# Reshaping a nanobody against a DUF2187 protein

The starting design is a 125-residue nanobody, and modelling leaves it without a well-defined position on its target, a DUF2187 domain-containing protein from Bacillales.

Target: MTEETEKVSKGKKADVGDTISILSGSEKGKKGRVIVVRDNSVIVELGINPKKDEPIKTVISHKRYKVVK

Starting nanobody: QVQLVESGGGSVQAGGSLRLSCAASGSTSNIIAMGWFRQAPGKEREGVAALSVLSGTTYYADSVKGRFTVSLDNAKNTVYLQMNSLKPEDTALYYCAAYVLLRSSRRSLELYTYWGQGTQVTVSA

The predicted pose of the binder on its target:
Amino acid sequence: MTEETEKVSKGKKADVGDTISILSGSEKGKKGRVIVVRDNSVIVELGINPKKDEPIKTVISHKRYKVVK
Amino acid sequence: QVQLVESGGGSVQAGGSLRLSCAASGSTSNIIAMGWFRQAPGKEREGVAALSVLSGTTYYADSVKGRFTVSLDNAKNTVYLQMNSLKPEDTALYYCAAYVLLRSSRRSLELYTYWGQGTQVTVSA
Repeated sequence: MTEETEKVSKGKKADVGDTISILSGSEKGKKGRVIVVRDNSVIVELGINPKKDEPIKTVISHKRYKVVK
Repeated sequence: QVQLVESGGGSVQAGGSLRLSCAASGSTSNIIAMGWFRQAPGKEREGVAALSVLSGTTYYADSVKGRFTVSLDNAKNTVYLQMNSLKPEDTALYYCAAYVLLRSSRRSLELYTYWGQGTQVTVSA
């Protein structure tokens, strides 16, 4: 289904614990959980690395995601 | 707190199959992933397979790719490990793990891992 049903207001920053959808780049379309909010970006968990027992983390600018439910 | 109960271990001959189950109970809404680890005597514990609840993404150790399949039943908070074409080298104590994000401050979550007690898998030649 289209992303239109999941759109939120432009410029809304996510909060810790929110689920976001990535809007651009190699991870476009992936969903993740926000674990840290920084001034210009969020750190998002995208899964677990079973070899290292660690979350797979990426840094996403506030302009490159939307908050979803 | 999350409690994990593993089942499905046992003895099987090489080439056989087993299906492990791990049911999570307690505060399960914050679980972001579940997975399986194993440890053979005299060896370090290694990750076998994991599944992300949110994305559905799966990960497998190279040694089990194509033979093992991890799956999740969200309604039951239960992760499964289907183990096919078993080899003596798969003999180990298999642990279920649940990964939970817990708030550590107003601005951060931290990852916490809950472990089951383990279920023995023995594969004879």

Every structure and binding outcome here is computed, not measured. Numbering runs sequentially along each chain. All replacements are in the nanobody, and each variant is compared with the template, the best design up to that point.

## 1. Ile32His/Ala33Lys

With Ile32His/Ala33Lys in CDR1, the design ranks worse. The pair adds polarity and a long, charged side chain, but neither template nor variant docks reliably, so contacts cannot explain the drop.

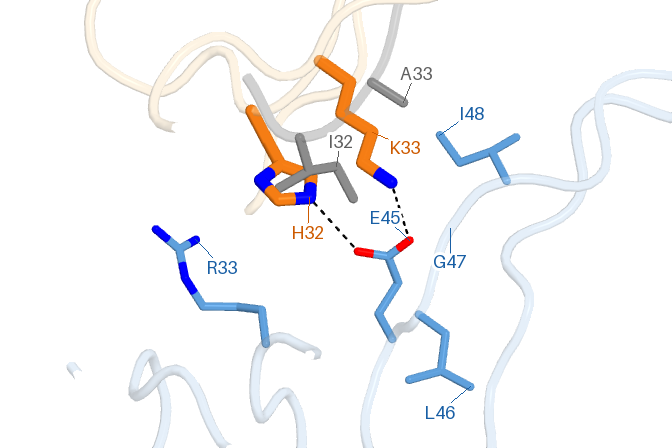
Ile32His/Ala33Lys near target Arg33 and Glu45 to Ile48, with old side chains gray, new ones orange and target residues blue. In every panel, a dashed line is a polar contact in that particular model; the text counts only contacts that most of the models share.

## 2. Ser108Ile/Thr113Asn

Predicted affinity is essentially unchanged by Ser108Ile/Thr113Asn. One CDR3 position becomes more hydrophobic and another more polar, yet the placement remains uncertain. The starting design stays the template.

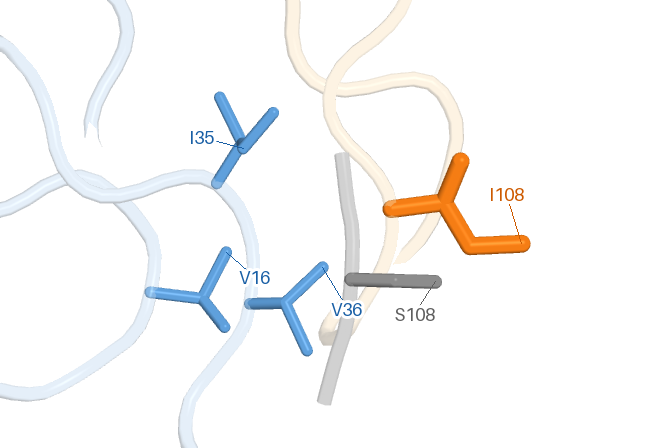
Ser108Ile with target Val16, Ile35 and Val36.

## 3. Ile32Tyr/Leu109Ala

Ile32Tyr/Leu109Ala ranks better and becomes the template. A defined complex now appears. In CDR1, Tyr32 lies against target Glu45 and Pro55, where a broad ring with a polar tip plausibly suits the mixed surface. In CDR3, Ala109 forms a main-chain hydrogen bond with the target strand at Ile35, which needs no large side chain. Either replacement, or both, could account for the gain.

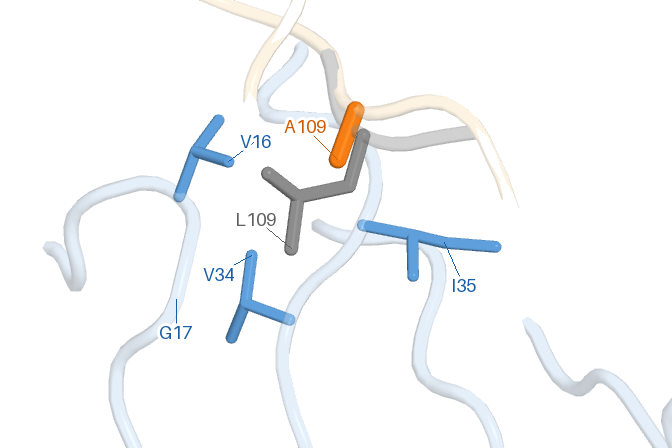
Leu109Ala with target Val16, Gly17, Val34 and Ile35.

## 4. Tyr99His

Predicted affinity decreases with Tyr99His. The template's Tyr99, in CDR3, rests on Ile48 in a target loop, whereas the histidine variant has no settled orientation. A smaller, more polar ring probably covers that hydrophobic side chain less well.

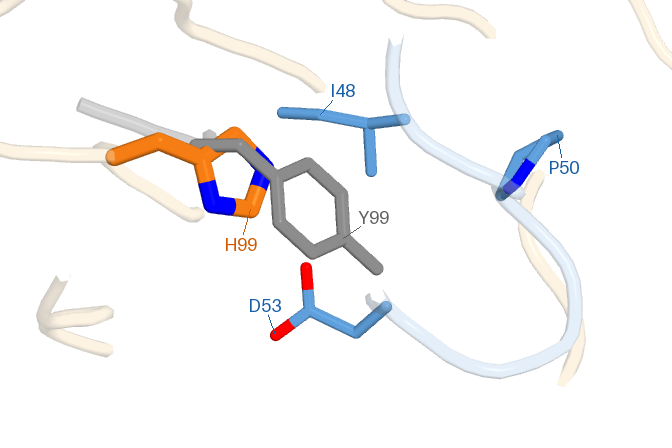
Tyr99His with target Ile48, Pro50 and Asp53.

## 5. Arg103Ile/Ala109Met

The CDR3 pair Arg103Ile/Ala109Met ranks worse, and docking becomes unreliable. In the template, Arg103 leans on target Val16 and hydrogen-bonds to its backbone, while Ala109 pairs with target Ile35. Isoleucine has no side-chain donor, and methionine adds bulk beside the paired backbones. Either might contribute.

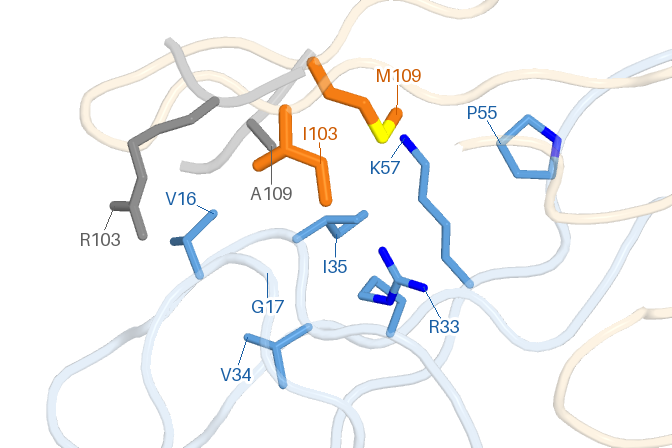
Arg103Ile/Ala109Met with target residues including Val16, Gly17 and Ile35.

## 6. Leu54Asp/Tyr59Trp

With Leu54Asp/Tyr59Trp in CDR2, predicted affinity increases, and both replacements are carried forward. Leu54 lay against target Thr19, Lys31 and Gly32. Asp54 hydrogen-bonds to Thr19 and forms a salt bridge with Arg33, which appears to suit this polar patch despite the like charge of target Glu45 nearby.

Trp59 keeps the tyrosine's contact with target Pro50, offering it a larger ring. The nanobody's Tyr32 also gains contact with Arg33 as its Leu101 loses it. The salt bridge is an attractive explanation, but this variant does not isolate it.

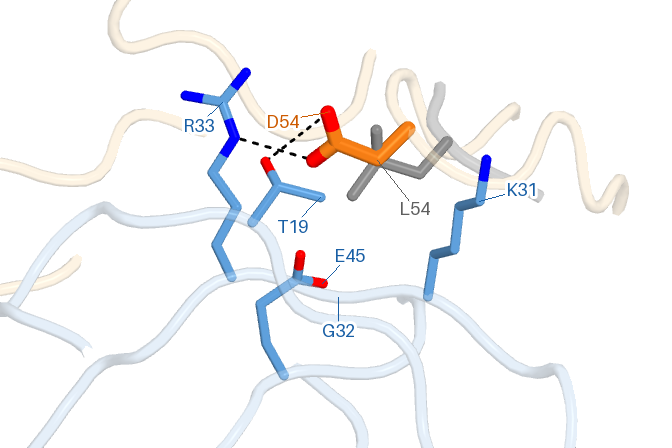
Leu54Asp with target Thr19, Lys31, Gly32, Arg33 and Glu45.

## 7. Tyr99Asn

Tyr99Asn ranks far worse. The ring that lay on target Ile48 gives way to a short amide, and the complex is no longer well defined. Together with the histidine result, this suggests that position 99 needs a broad nonpolar face.

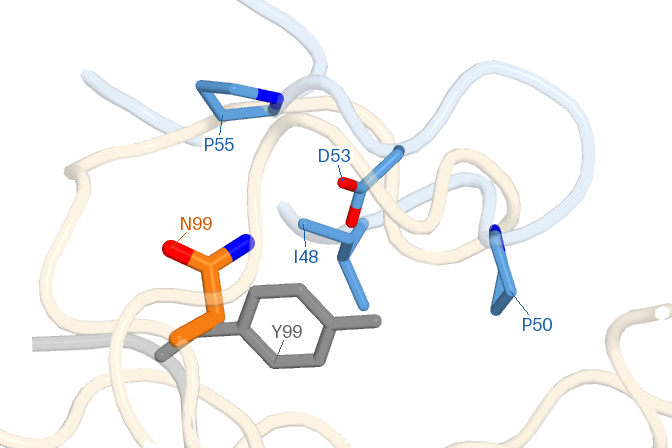
Tyr99Asn laid onto the template's pose, with target Ile48, Pro50, Asp53 and Pro55.

## 8. Ser52Thr/Arg107Leu

Predicted affinity decreases sharply for Ser52Thr/Arg107Leu, which has no dependable placement. Ser52 in CDR2 only grazes target Leu46 and Gly47. Arg107 in CDR3 pairs its backbone with target Val37 and forms a salt bridge with Asp39. Leucine cannot supply that charge, although threonine's extra methyl may also be costly.

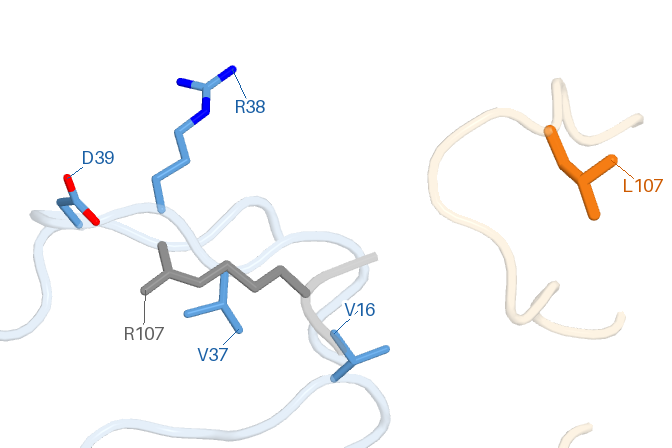
Arg107Leu laid onto the template's pose, with target Val16, Val37, Arg38 and Asp39.

## 9. Tyr32Ile/Asp54Leu

Tyr32Ile/Asp54Leu, which restores two starting residues, ranks far worse and leaves the docking uncertain. It removes the ring lying across target Arg33 and Glu45, along with the carboxylate engaging Thr19 and Arg33. Trp59 and Ala109 are present, so they appear insufficient to hold the complex.

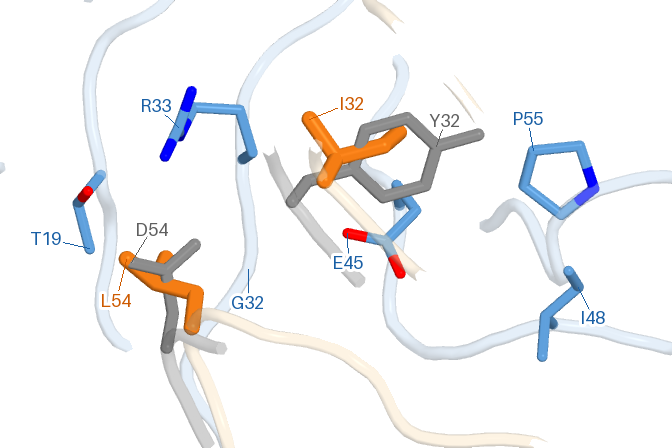
Tyr32Ile/Asp54Leu with target residues including Thr19, Arg33, Glu45 and Pro55.

## 10. Leu102Arg

Leu102Arg ranks about level with the template and is not adopted. Neither side chain at this CDR3 position makes lasting contact with the target, which probably explains why a new charge is tolerated. Elsewhere, the nanobody's Ala109 gains contact with target Ile35, and its Tyr32 loses contact with Arg33.

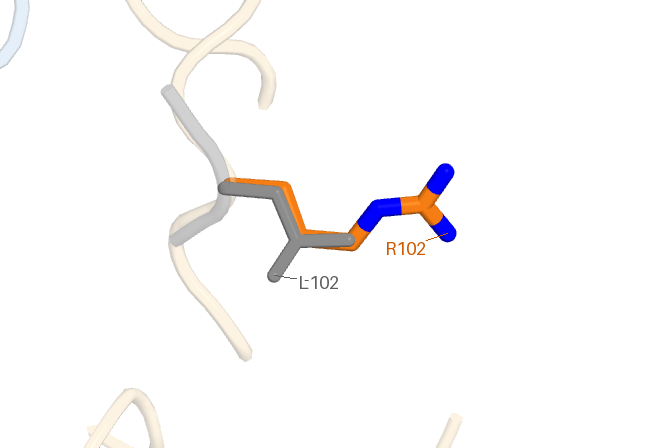
Leu102Arg, with no target residue close enough to be drawn.

## 11. Asp54His/Ala109Phe

For Asp54His/Ala109Phe, predicted affinity decreases steeply. His54 touches target Arg33, but the salt bridge and the hydrogen bond to Thr19 are gone. Phe109 keeps the main-chain bond to target Ile35 and spreads over Val16, Gly17 and Ile35.

The nanobody's Asn30 and Leu101 pick up contacts with Arg33, while its Tyr32 leaves Arg33 and its Leu111 leaves Ile35. The new contacts apparently fail to make up for the lost carboxylate, for crowding by the phenyl ring, or for both.

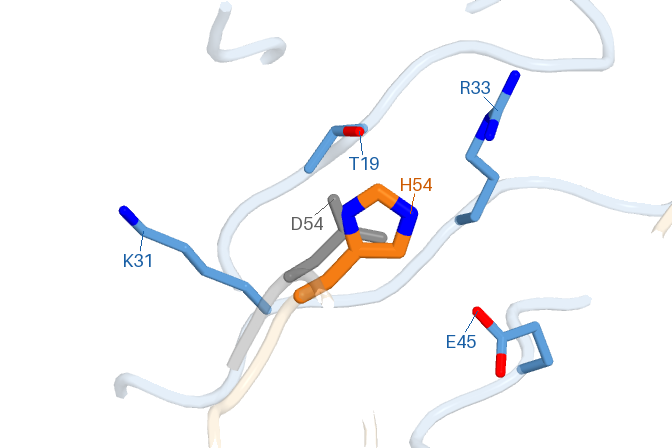
Asp54His with target Thr19, Lys31, Arg33 and Glu45.

## 12. Asn30Tyr/Ser52Thr

Asn30Tyr/Ser52Thr ranks far worse, with no clear binding orientation. The template's Asn30, in CDR1, only brushes target Arg33, and Ser52 sits lightly against Leu46 and Gly47, so lost contacts explain little. Thr52 appears in this decline and that of variant 8, hinting at tight space there, though it is never tested alone.

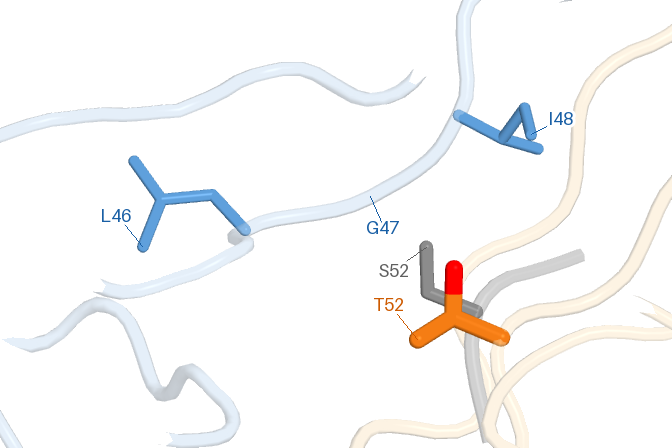
Ser52Thr with target Leu46, Gly47 and Ile48.

## 13. Arg103Met/Arg107Trp

Arg103Met/Arg107Trp brings a large decrease in predicted affinity. Met103 still touches target Val16, Trp107 retains the backbone pairing with Val37, and the nanobody's Leu101 gains contact with Arg33. Missing are the hydrogen bond to the Val16 backbone and the salt bridge with Asp39. This suggests that at least one arginine matters for its charged, hydrogen-bonding tip.

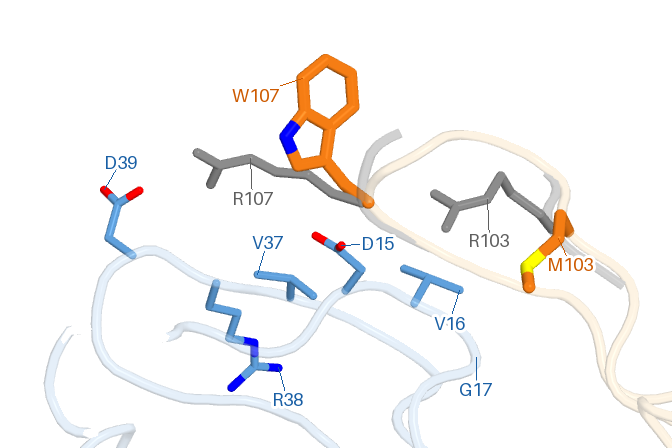
Arg103Met/Arg107Trp with target residues including Asp15, Val16, Val37 and Asp39.

## 14. Asp54Arg/Tyr99Met

With Asp54Arg/Tyr99Met, the design ranks far worse and cannot be placed reliably. Arginine would put a positive charge beside target Arg33, where aspartate formed a salt bridge. Methionine is hydrophobic but lacks the flat ring that met target Ile48. Their effects cannot be separated.

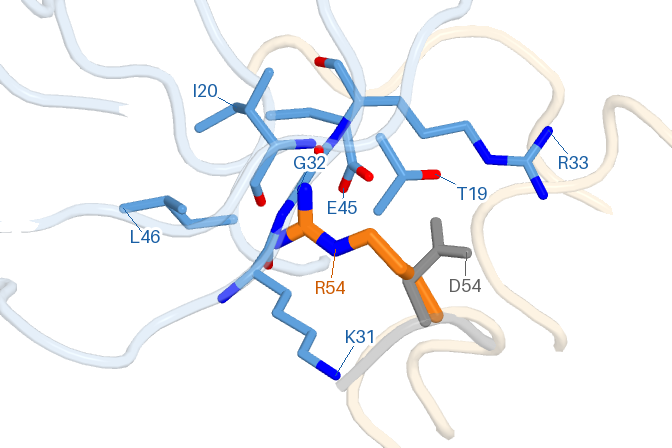
Asp54Arg laid onto the template's pose, with target residues including Thr19, Lys31, Arg33 and Glu45.

## 15. Ala33Gly

Predicted affinity increases greatly with Ala33Gly, which becomes the template. The CDR1 alanine pressed against target Ile48, whereas glycine hardly reaches it. The nanobody's Tyr32 and Ala50 now contact Ile48, and its Leu101 shifts from target Ile35 to Arg33.

Removing the methyl probably lets Ile48 settle among these neighbours, although glycine's backbone freedom may also help. A need for space would also fit the decline with Lys33 in variant 1.

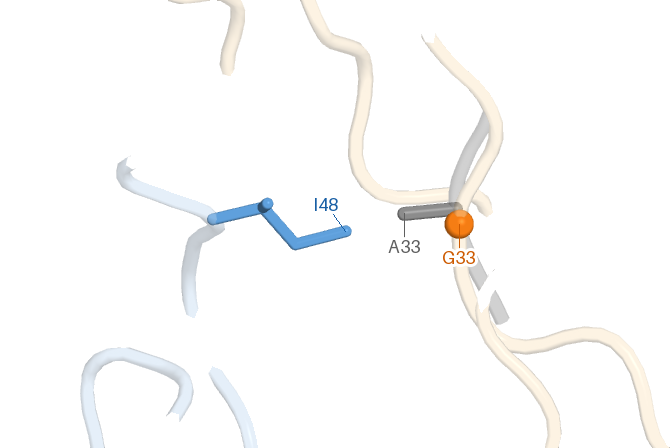
Ala33Gly with target Ile48.

## 16. Ser55Glu/Arg107Asp

Ser55Glu/Arg107Asp ranks far worse, and the defined docking is lost. In CDR2, Ser55 pairs its main chain with target Lys31, touches Leu46 and hydrogen-bonds to the Leu46 backbone. Glutamate is longer, lacks the hydroxyl and would lie near target Glu45. Asp107 would face target Asp39, turning attraction into repulsion. Either could drive the decline.

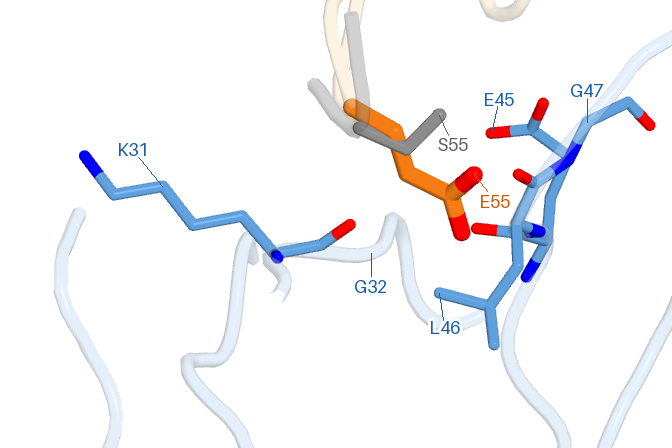
Ser55Glu laid onto the template's pose, with target Lys31, Gly32, Glu45, Leu46 and Gly47.

## The final design and what the target wants

Variant 15 is the best overall, carrying Ile32Tyr/Ala33Gly/Leu54Asp/Tyr59Trp/Leu109Ala. It ranks far better than the start and has a confidently predicted interface.

Final nanobody: QVQLVESGGGSVQAGGSLRLSCAASGSTSNIYGMGWFRQAPGKEREGVAALSVDSGTTWYADSVKGRFTVSLDNAKNTVYLQMNSLKPEDTALYYCAAYVLLRSSRRSAELYTYWGQGTQVTVSA

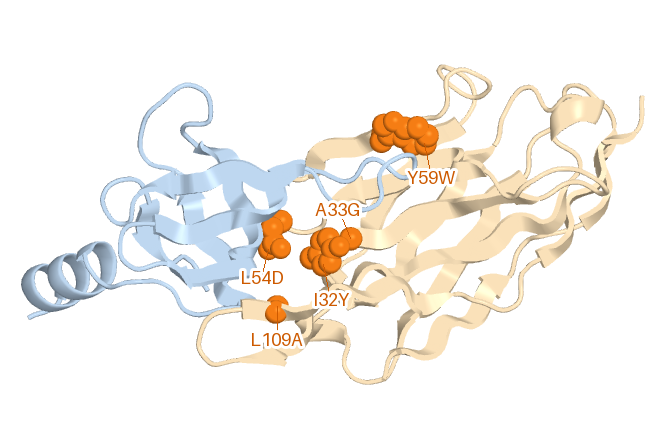
The whole final complex, with the target pale blue, the nanobody pale orange and side chains that differ from the start as orange spheres.

The predictions favor a binder that makes room for target Ile48 and surrounds it. Glycine at nanobody position 33 and tyrosine at 99 have the clearest support, since both positions are tested alone. Tyr32 and Ala50 complete that enclosure, while Trp59 and framework Phe37 meet target Pro50.

The other preferences rest on paired replacements and are less certain. The patch around target Thr19 and Arg33 favors aspartate at nanobody position 54. Small serines at 52 and 55 hydrogen-bond to target Glu45 and the Leu46 backbone, respectively. CDR3 pairs with the target strand at Ile35 and Val37 through a compact Ala109 and through Arg107, whose side chain reaches target Asp39. Its Arg103 bonds to the backbone of target Val16.

The modelled results argue against smaller polar residues at nanobody position 99 and, more tentatively, against added bulk at 33, 52, 55 or 109 and losing the charges at 54, 103 or 107. Position 102 accepts either leucine or arginine.